Side-chain replacements in a minibinder against a Streptomyces DUF3168 domain-containing protein

Target, a DUF3168 domain-containing protein from Streptomyces: MPYPSTELVATAWLQQVPDMQADVGTELPKDPTTWPDGFVQVMTVGGTPGIHLPMRRPVVQVDCWAATPGSPEPPWGLASHLGALILAATYTAGQRLTELPDLFGTVRVQSAYAVSEPRRIPSDEARFARVQFDLQLHWSAA

Starting binder, 65 residues: SIISILKIIVGHLDKKIDYLIAKYYGSEDEGELIRIAKMMKITLKYADPFERRLIKAEKEAKARQ

Structure prediction before any mutation:
Amino acid sequence: MPYPSTELVATAWLQQVPDMQADVGTELPKDPTTWPDGFVQVMTVGGTPGIHLPMRRPVVQVDCWAATPGSPEPPWGLASHLGALILAATYTAGQRLTELPDLFGTVRVQSAYAVSEPRRIPSDEARFARVQFDLQLHWSAA
Amino acid sequence: SIISILKIIVGHLDKKIDYLIAKYYGSEDEGELIRIAKMMKITLKYADPFERRLIKAEKEAKARQ
């Protein structure tokens, strides 16, 4: 049974956030018509695992992207909304088991929690809104 | 009901996992870290199957309406 990467776990957890209409992945597609409800991008940026502990403690950078195809105005409201949905999911009790795609099965995400407040990030593409924060996970491969 | 009992068990184990995480990262004693890690392995061994049972029971109850 393959051992899942932190990015796969984080992607699956983020995709299962209640009311998440955006796609979640590691690479932002260049054509914004392919992500009309926004896009949530994940990148592992750190974290220190415990010695002997069977639970991982990574930090992932989360970027909430939004664009309105054909408009020069970045839709900051949608980007901020995606961030708010994720933050709300970190505050609520829920099912700890997270289904992973393909042959990876399930993992336990015991907690997820924002390590920084969401903030606007200027991007090279002026038409795109980007709201970013860091998320710490505690997860184990069961 | 079976679902109510499973929720109690899963809730207890869930809180224990949170407690062990907090205790692990609040300790600098290697012997204590090893003991907490061992308790975590045991706790996860039981918590995950009970949560799977709960998910299955809730899914089956929803399907029956």

The binder lays two helices across a site made of loops and strands. At one end, the target loop from Gly50 to Arg57 presents His52, Leu53, Pro54 and Met55 to a largely nonpolar binder surface that includes Ile21, Tyr24, Tyr25, Ile34, Ala37, Met40 and Leu44. In the middle, target Gln110 hydrogen-bonds with binder Asp14 and Asp18. At the other end, target Arg96 and Arg108 face the acidic binder residues Asp14, Asp48 and Glu51. All structures and binding effects described here are predicted by computation, and none has been measured.

The first variant makes the replacements D14Q and K41Y, and the predicted effect relative to the starting design is strongly negative. Binder Asp14 forms salt bridges with target Arg96 and Arg108, while binder Lys41 rests against target Pro54. The variant has no reliable binding pose, so its contacts are unknown. A longer side chain at 14 may spoil the polar geometry, but the bulky tyrosine could also be responsible.

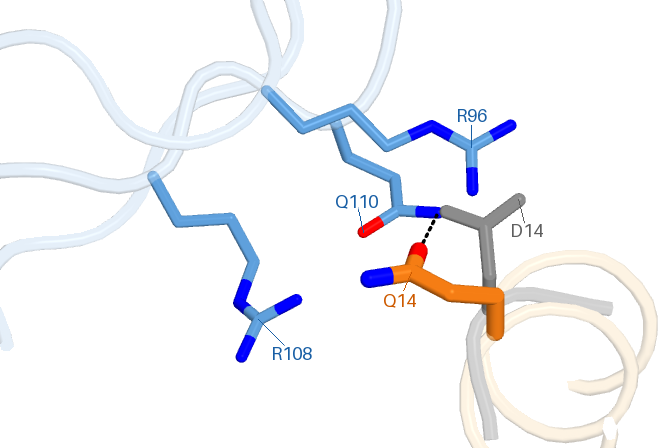
D14Q, with the old side chain in gray, the new one in orange, and target Arg96, Arg108 and Gln110 in blue. Each close-up shows one of several predicted models, with close polar atoms joined by dashes; the text counts only contacts that most of the models share.

With I17Q and I21T, both in the first helix, the predicted effect is negative by a wide margin. Binder Ile17 lies against target Arg108 and Gln110, and binder Ile21 against target Met55, Gln110 and His138. The variant cannot be placed with confidence, plausibly because polar side chains cover this surface less well than the isoleucines.

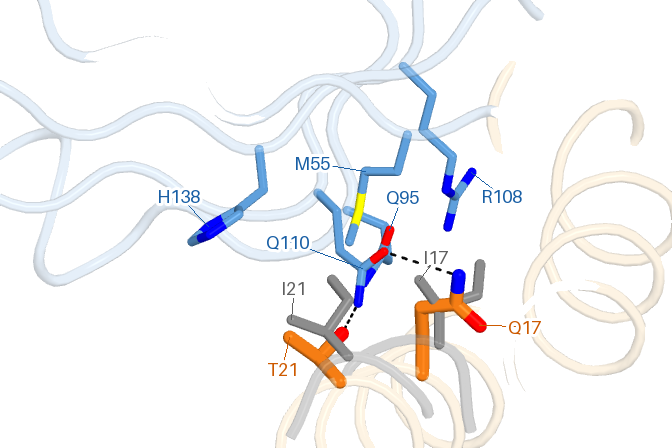
I17Q and I21T beside target Met55, Arg108, Gln110 and His138.

Combining Y25H with D48N has a positive predicted effect. Where binder Tyr25 leans on target Leu53 and Arg57, the smaller histidine ring both touches and hydrogen-bonds with target Arg57 and His138. Binder Asn48 exchanges the salt bridge to target Arg108 for a hydrogen bond and also meets target Ala142. The new contacts may outweigh the lost charge pair, though neither replacement is tested alone. Both are carried forward in the best design so far.

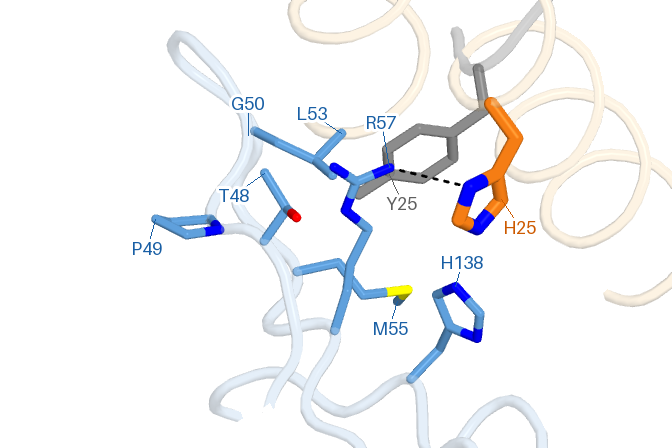
Y25H among target Gly50, Leu53, Met55, Arg57 and His138.

For Y24A with K41Q, the predicted effect is roughly neutral, and neither is kept. Binder Tyr24 covers target Gly50, Leu53 and Arg57 and hydrogen-bonds to the backbone of target Ile51, whereas alanine reaches only Leu53. Binder His25 also loses contacts with target Arg57 and His138. These losses may be offset as binder Gln41 settles against target Pro54 and binder Glu30 gains a hydrogen bond to target His52.

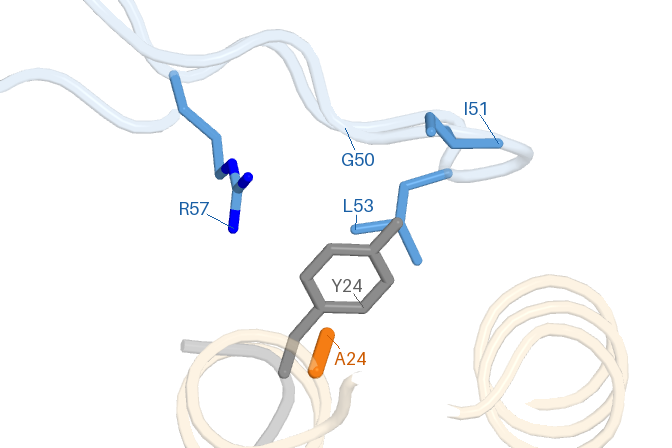
Y24A next to target Gly50, Ile51, Leu53 and Arg57.

The next variant carries I17R and E51K, with a large negative predicted effect. Binder Ile17 contacts target Gln110, and binder Glu51 lies along target Arg96 and Leu97, hydrogen-bonding to the Arg96 backbone. No dependable pose emerges for the variant. Both replacements put positive charge near target Arg96 and Arg108, so repulsion is a reasonable explanation.

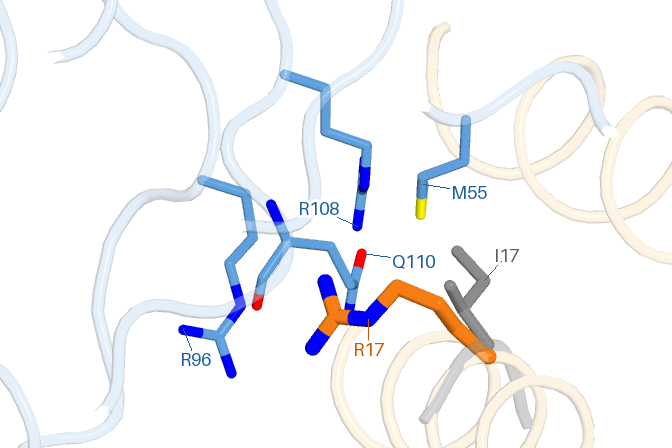
I17R overlaid on the earlier design's pose, with target Met55, Arg96, Arg108 and Gln110.

When Y24D accompanies L33W, the predicted effect is sharply negative. The binding pose becomes uncertain. Losing the ring of binder Tyr24 is probably not the whole cause, since the variant with alanine there holds its ground. Aspartate may be costly to bury beside target Leu53, or tryptophan may be too large where binder Leu33 only grazes target Ile51.

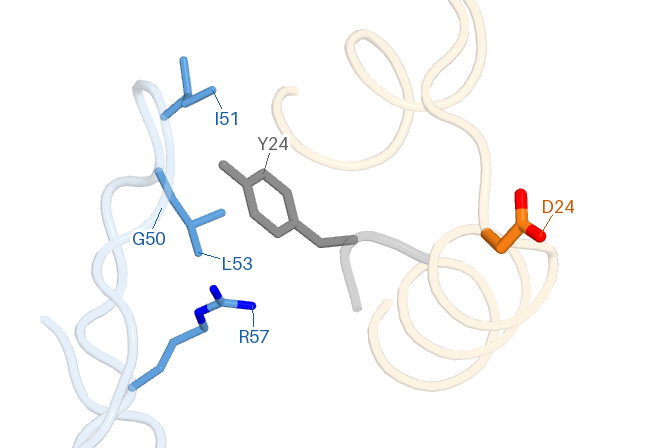
Y24D superimposed on the earlier design's pose, near target Gly50, Ile51, Leu53 and Arg57.

N48Y and R52E together give a strongly negative predicted effect. Binder Asn48 hydrogen-bonds to target Arg108 and sits against target Ala142, while binder Arg52 has only marginal contact with target Leu97 and Ala142. An aromatic ring may not fit the space that asparagine occupies, but there is no trustworthy model of the complex to confirm this.

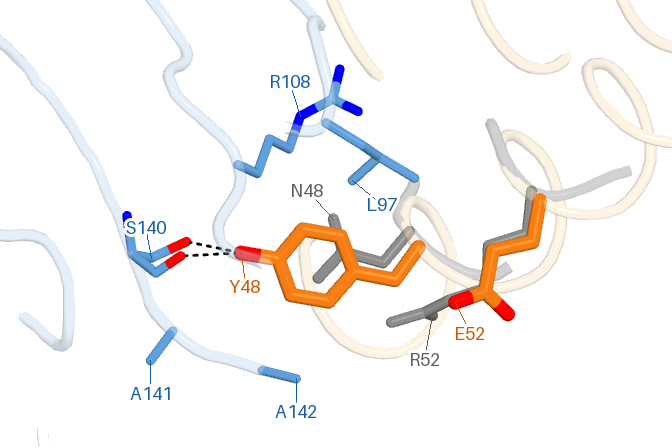
N48Y and R52E with target Leu97, Arg108, Ser140 and Ala142.

The predicted effect of D14Y with L44E is also heavily negative. The pair removes the salt bridges of binder Asp14 and puts a charge where binder Leu44 covers target Pro54 and Met55, and no convincing pose remains. Tyrosine may crowd the target arginines, and glutamate would have to shed water to lie against a nonpolar patch.

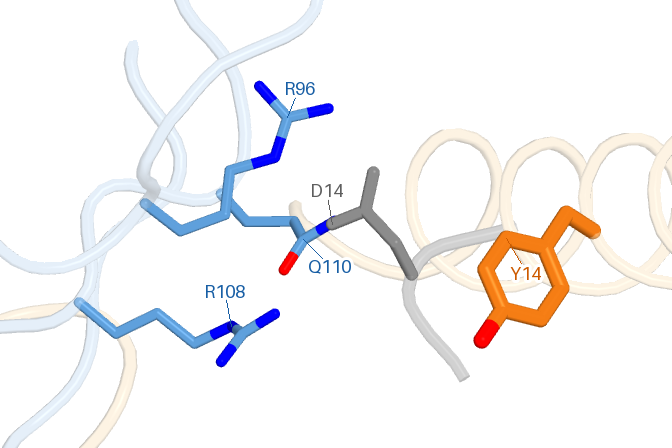
D14Y placed on the earlier design's pose, facing target Arg96, Arg108 and Gln110.

Pairing D14H with I21S produces a large negative predicted effect. Binder His14 still touches target Arg96, but lacks the aspartate's salt bridges and its hydrogen bonds to target Gln110. Binder Ser21 scarcely reaches target His138, whereas isoleucine spans target Met55, Gln110 and His138, and binder His25 no longer rests on His138. Polar bonding and packing thin out together, and either could account for the result.

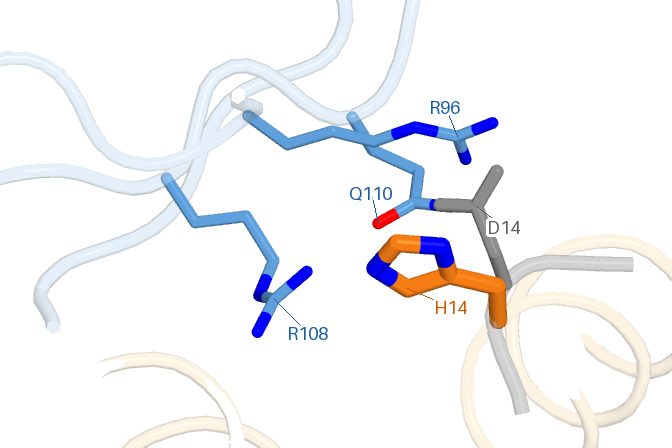
D14H opposite target Arg96, Arg108 and Gln110.

For I21P and L44F, the predicted effect is strongly negative. Binder Ile21 and Leu44 both contact target Met55, one from each helix, and the variant has no well-defined pose. Proline lacks the backbone amide hydrogen that a helix uses and may distort the first helix, while phenylalanine may be too bulky beside target Pro54 and Met55.

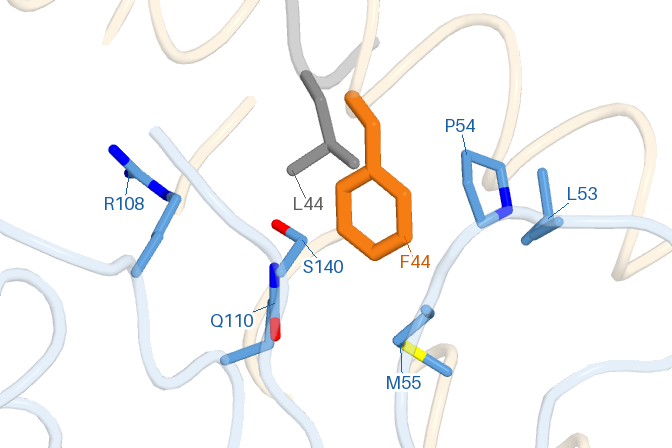
L44F near target Leu53, Pro54, Met55 and Ser140.

A variant with H25Q and E51Y shows a steeply negative predicted effect. It replaces binder His25, which hydrogen-bonds to target Arg57 and His138, and binder Glu51, which bonds to the backbone of target Arg96. The new side chains may be unable to reproduce these bonds, although their placement is too uncertain to tell.

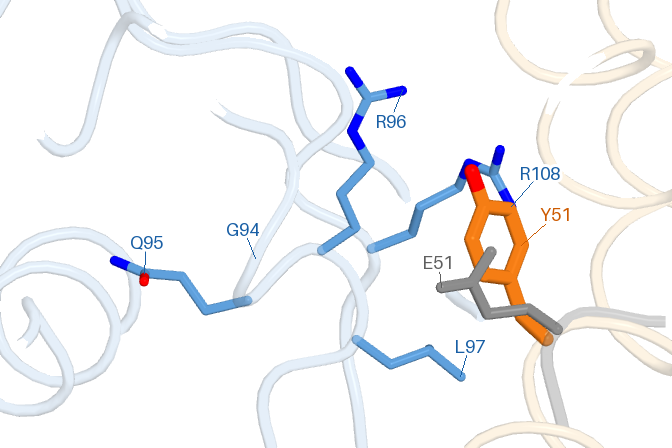
E51Y alongside target Gln95, Arg96, Leu97 and Arg108.

With N48G and E51H, the predicted effect is again strongly negative. Binder Gly48 retains only faint contact with target Arg108 and Ala142. Binder His51 meets target Gln95 and Leu97 and hydrogen-bonds to Arg108, but loses the bond to the target Arg96 backbone. Packing also lapses between binder His25 and target Arg57, and between binder Ile55 and target Gln95. The histidine's new contacts apparently do not cover these losses.

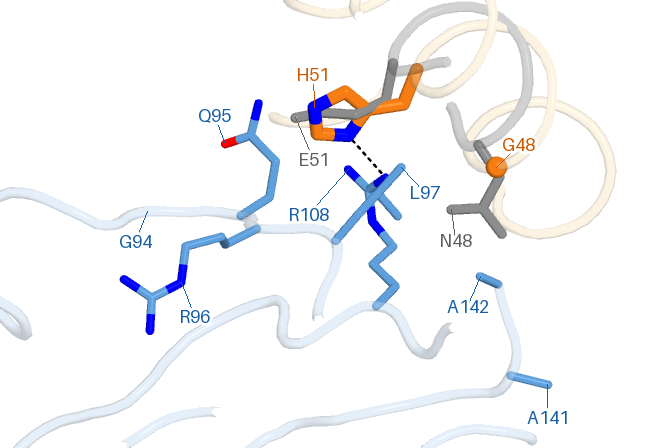
E51H and N48G with target Gln95, Arg96, Leu97, Arg108 and Ala142.

The replacements I17L and A47Y have a large negative predicted effect. Binder Ile17 rests on target Gln110, and binder Ala47 just brushes target Arg108. These modest contacts do not explain why the variant loses a reliable pose. Crowding by tyrosine and the different branching of leucine are both possibilities.

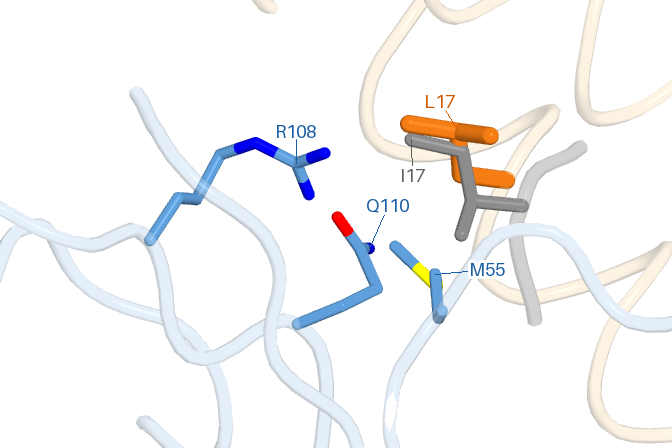
I17L beside target Met55, Arg108 and Gln110.

When D14E is combined with E51I, the predicted effect is negative by a wide margin. No credible complex is obtained. Glutamate preserves the charge at binder position 14, but its extra methylene may misalign it with target Arg96, Arg108 and Gln110. Isoleucine at binder position 51 has no side-chain atom able to hydrogen-bond to the target backbone.

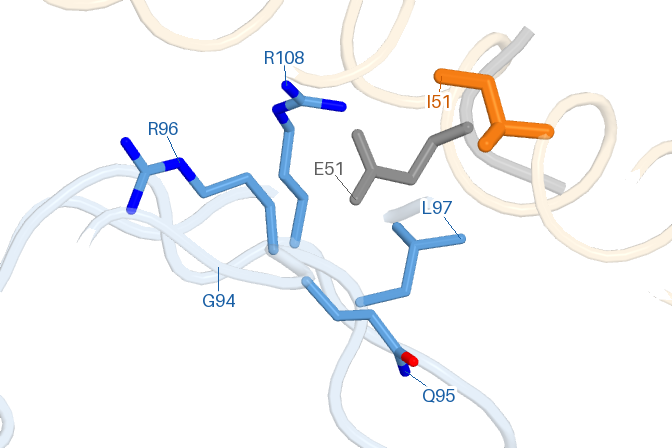
E51I overlaid on the earlier design's pose, with target Gln95, Arg96, Leu97 and Arg108.

For D14N with L33K, the predicted effect is positive. Binder Asn14 gives up the salt bridges, yet lies against target Arg96 and hydrogen-bonds to target Arg108 and Gln110. This suggests that size and hydrogen-bond geometry matter more here than charge. Binder Lys33 makes no lasting target contact, where leucine skims target Ile51, but it may contribute by suiting an exposed position. Despite some lost packing at binder Ile21, His25 and Glu51, this variant becomes the best design so far.

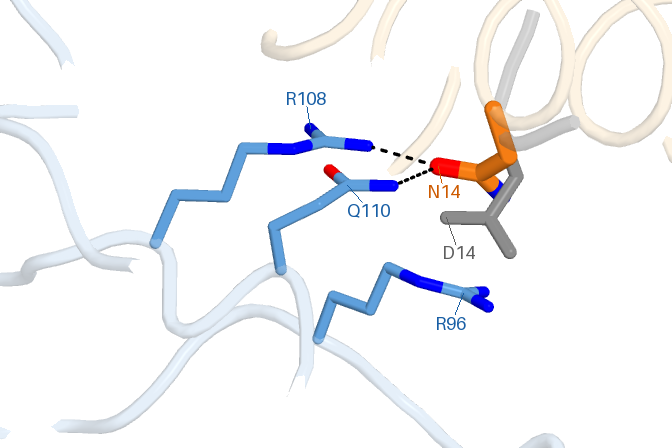
D14N facing target Arg96, Arg108 and Gln110.

Introducing A37M and M40F has a strongly negative predicted effect. Binder Met37 touches target His52 but loses the alanine's contact with target Leu53, while binder Phe40 meets target Leu53, Pro54 and Met55 as methionine does. Binder Ile21, Tyr24 and Leu44 come away from target His138, Gly50 and Met55, respectively. The larger side chains may prop the helices away from the target.

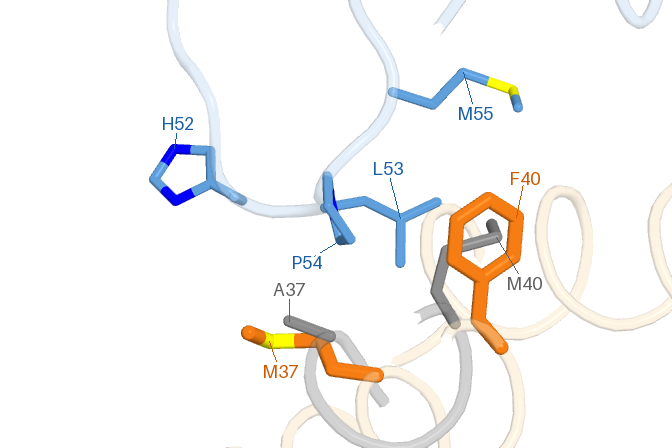
M40F and A37M against target His52, Leu53, Pro54 and Met55.

The predicted effect of I34V with N48S is sharply negative. Binder Ile34 contacts target His52, and binder Asn48 engages target Arg108 and Ala142. Both new side chains are shorter and may fall short of these partners, though the variant gives no reliable pose in which to check.

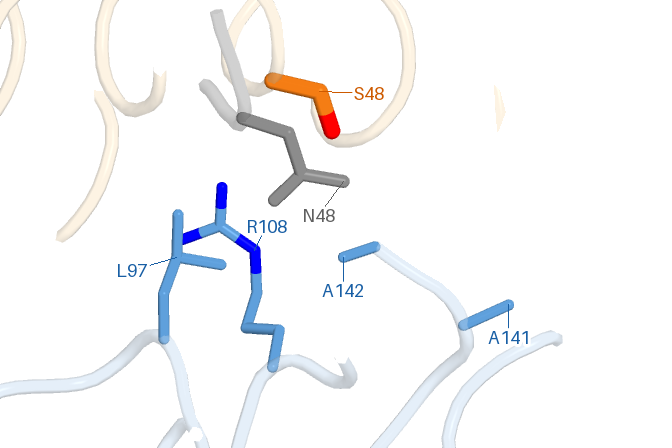
N48S near target Leu97, Arg108, Ala141 and Ala142.

With I34L and P49F, the predicted effect is positive, and both replacements join the best design so far. Binder Leu34 keeps the contact with target His52, and neither proline nor phenylalanine at binder position 49 holds steadily to the target, so direct contacts do not explain the gain. A small backbone adjustment may be involved, since binder Glu51 gains packing against target Gln95 and Arg96 and a hydrogen bond to the target Leu97 backbone, while binder Met40 leaves target Met55.

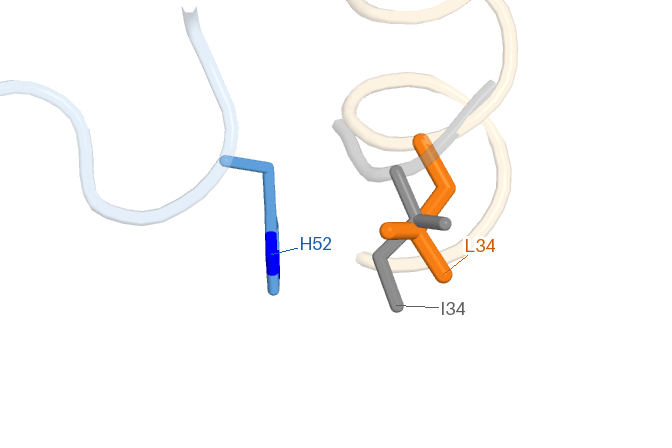
I34L next to target His52.

M40Y together with I55R gives a large negative predicted effect. Binder Tyr40 keeps the contacts with target Leu53 and Pro54. Binder Arg55 stays on target Leu97, leaves target Gln95 and forms a salt bridge with target Glu99. Although binder Tyr24 gains contact with target His52, binder Ile21, Ala37 and Leu44 part from target His138, Leu53 and Met55, respectively. The similar losses in the M40F variant suggest that a ring at 40 disturbs the surrounding fit.

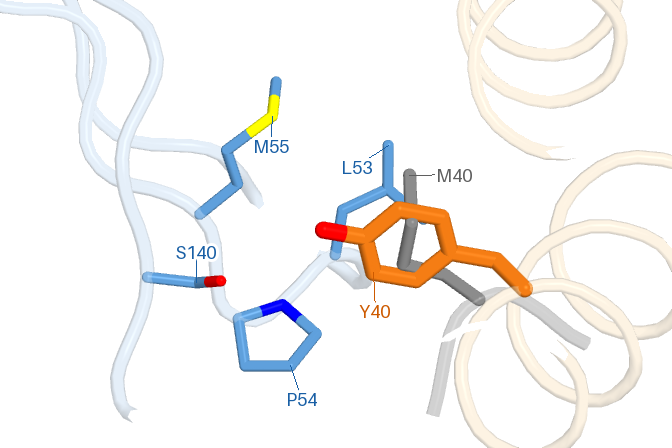
M40Y with target Leu53, Pro54, Met55 and Ser140.

The best design overall carries D14N, Y25H, L33K, I34L, D48N and P49F, and their combined predicted effect relative to the start is strongly positive. Its sequence is: SIISILKIIVGHLNKKIDYLIAKYHGSEDEGEKLRIAKMMKITLKYANFFERRLIKAEKEAKARQ

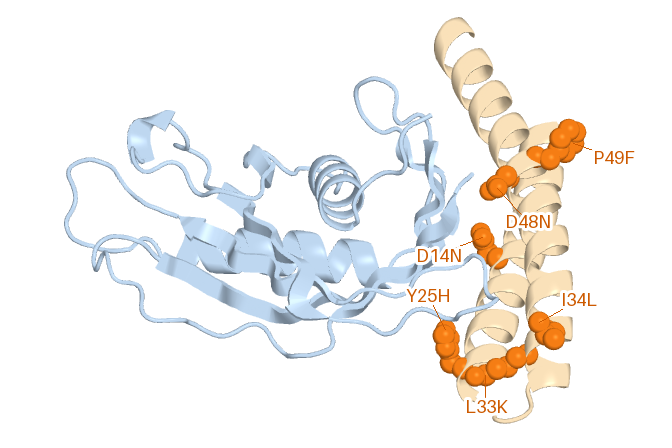
The whole final complex, with the target in pale blue, the binder in pale orange and the side chains that differ from the start as orange spheres.

Because every variant changes two residues, the preferences of single positions are inferences. Near target Arg96, Arg108 and Gln110, the predictions favor compact hydrogen-bonding side chains on the binder: asparagine at 14 and 48, alongside the unchanged Asp18. They also favor glutamate at binder position 51, which in the final model pairs with target Arg108 and bonds to the backbone of target Arg96 and Leu97. Histidine at binder position 25 suits the surface around target Arg57.

Over target Gln110, His138 and the loop from His52 to Met55, the predictions favor closely fitted, nonaromatic hydrophobic side chains, supplied by binder Ile17, Ile21, Leu34, Ala37, Met40 and Leu44. Binder Ile55 plays the same part at target Gln95 and Leu97. Binder Tyr24 bonds to the target loop's backbone but appears less essential than its contacts suggest. The predictions disfavor variants that put larger side chains at binder positions 14, 37 or 40, polar ones at 17, 21 or 44, an acid at 24, a ring or a shorter side chain at 48, or any of the tested substitutes for glutamate at 51.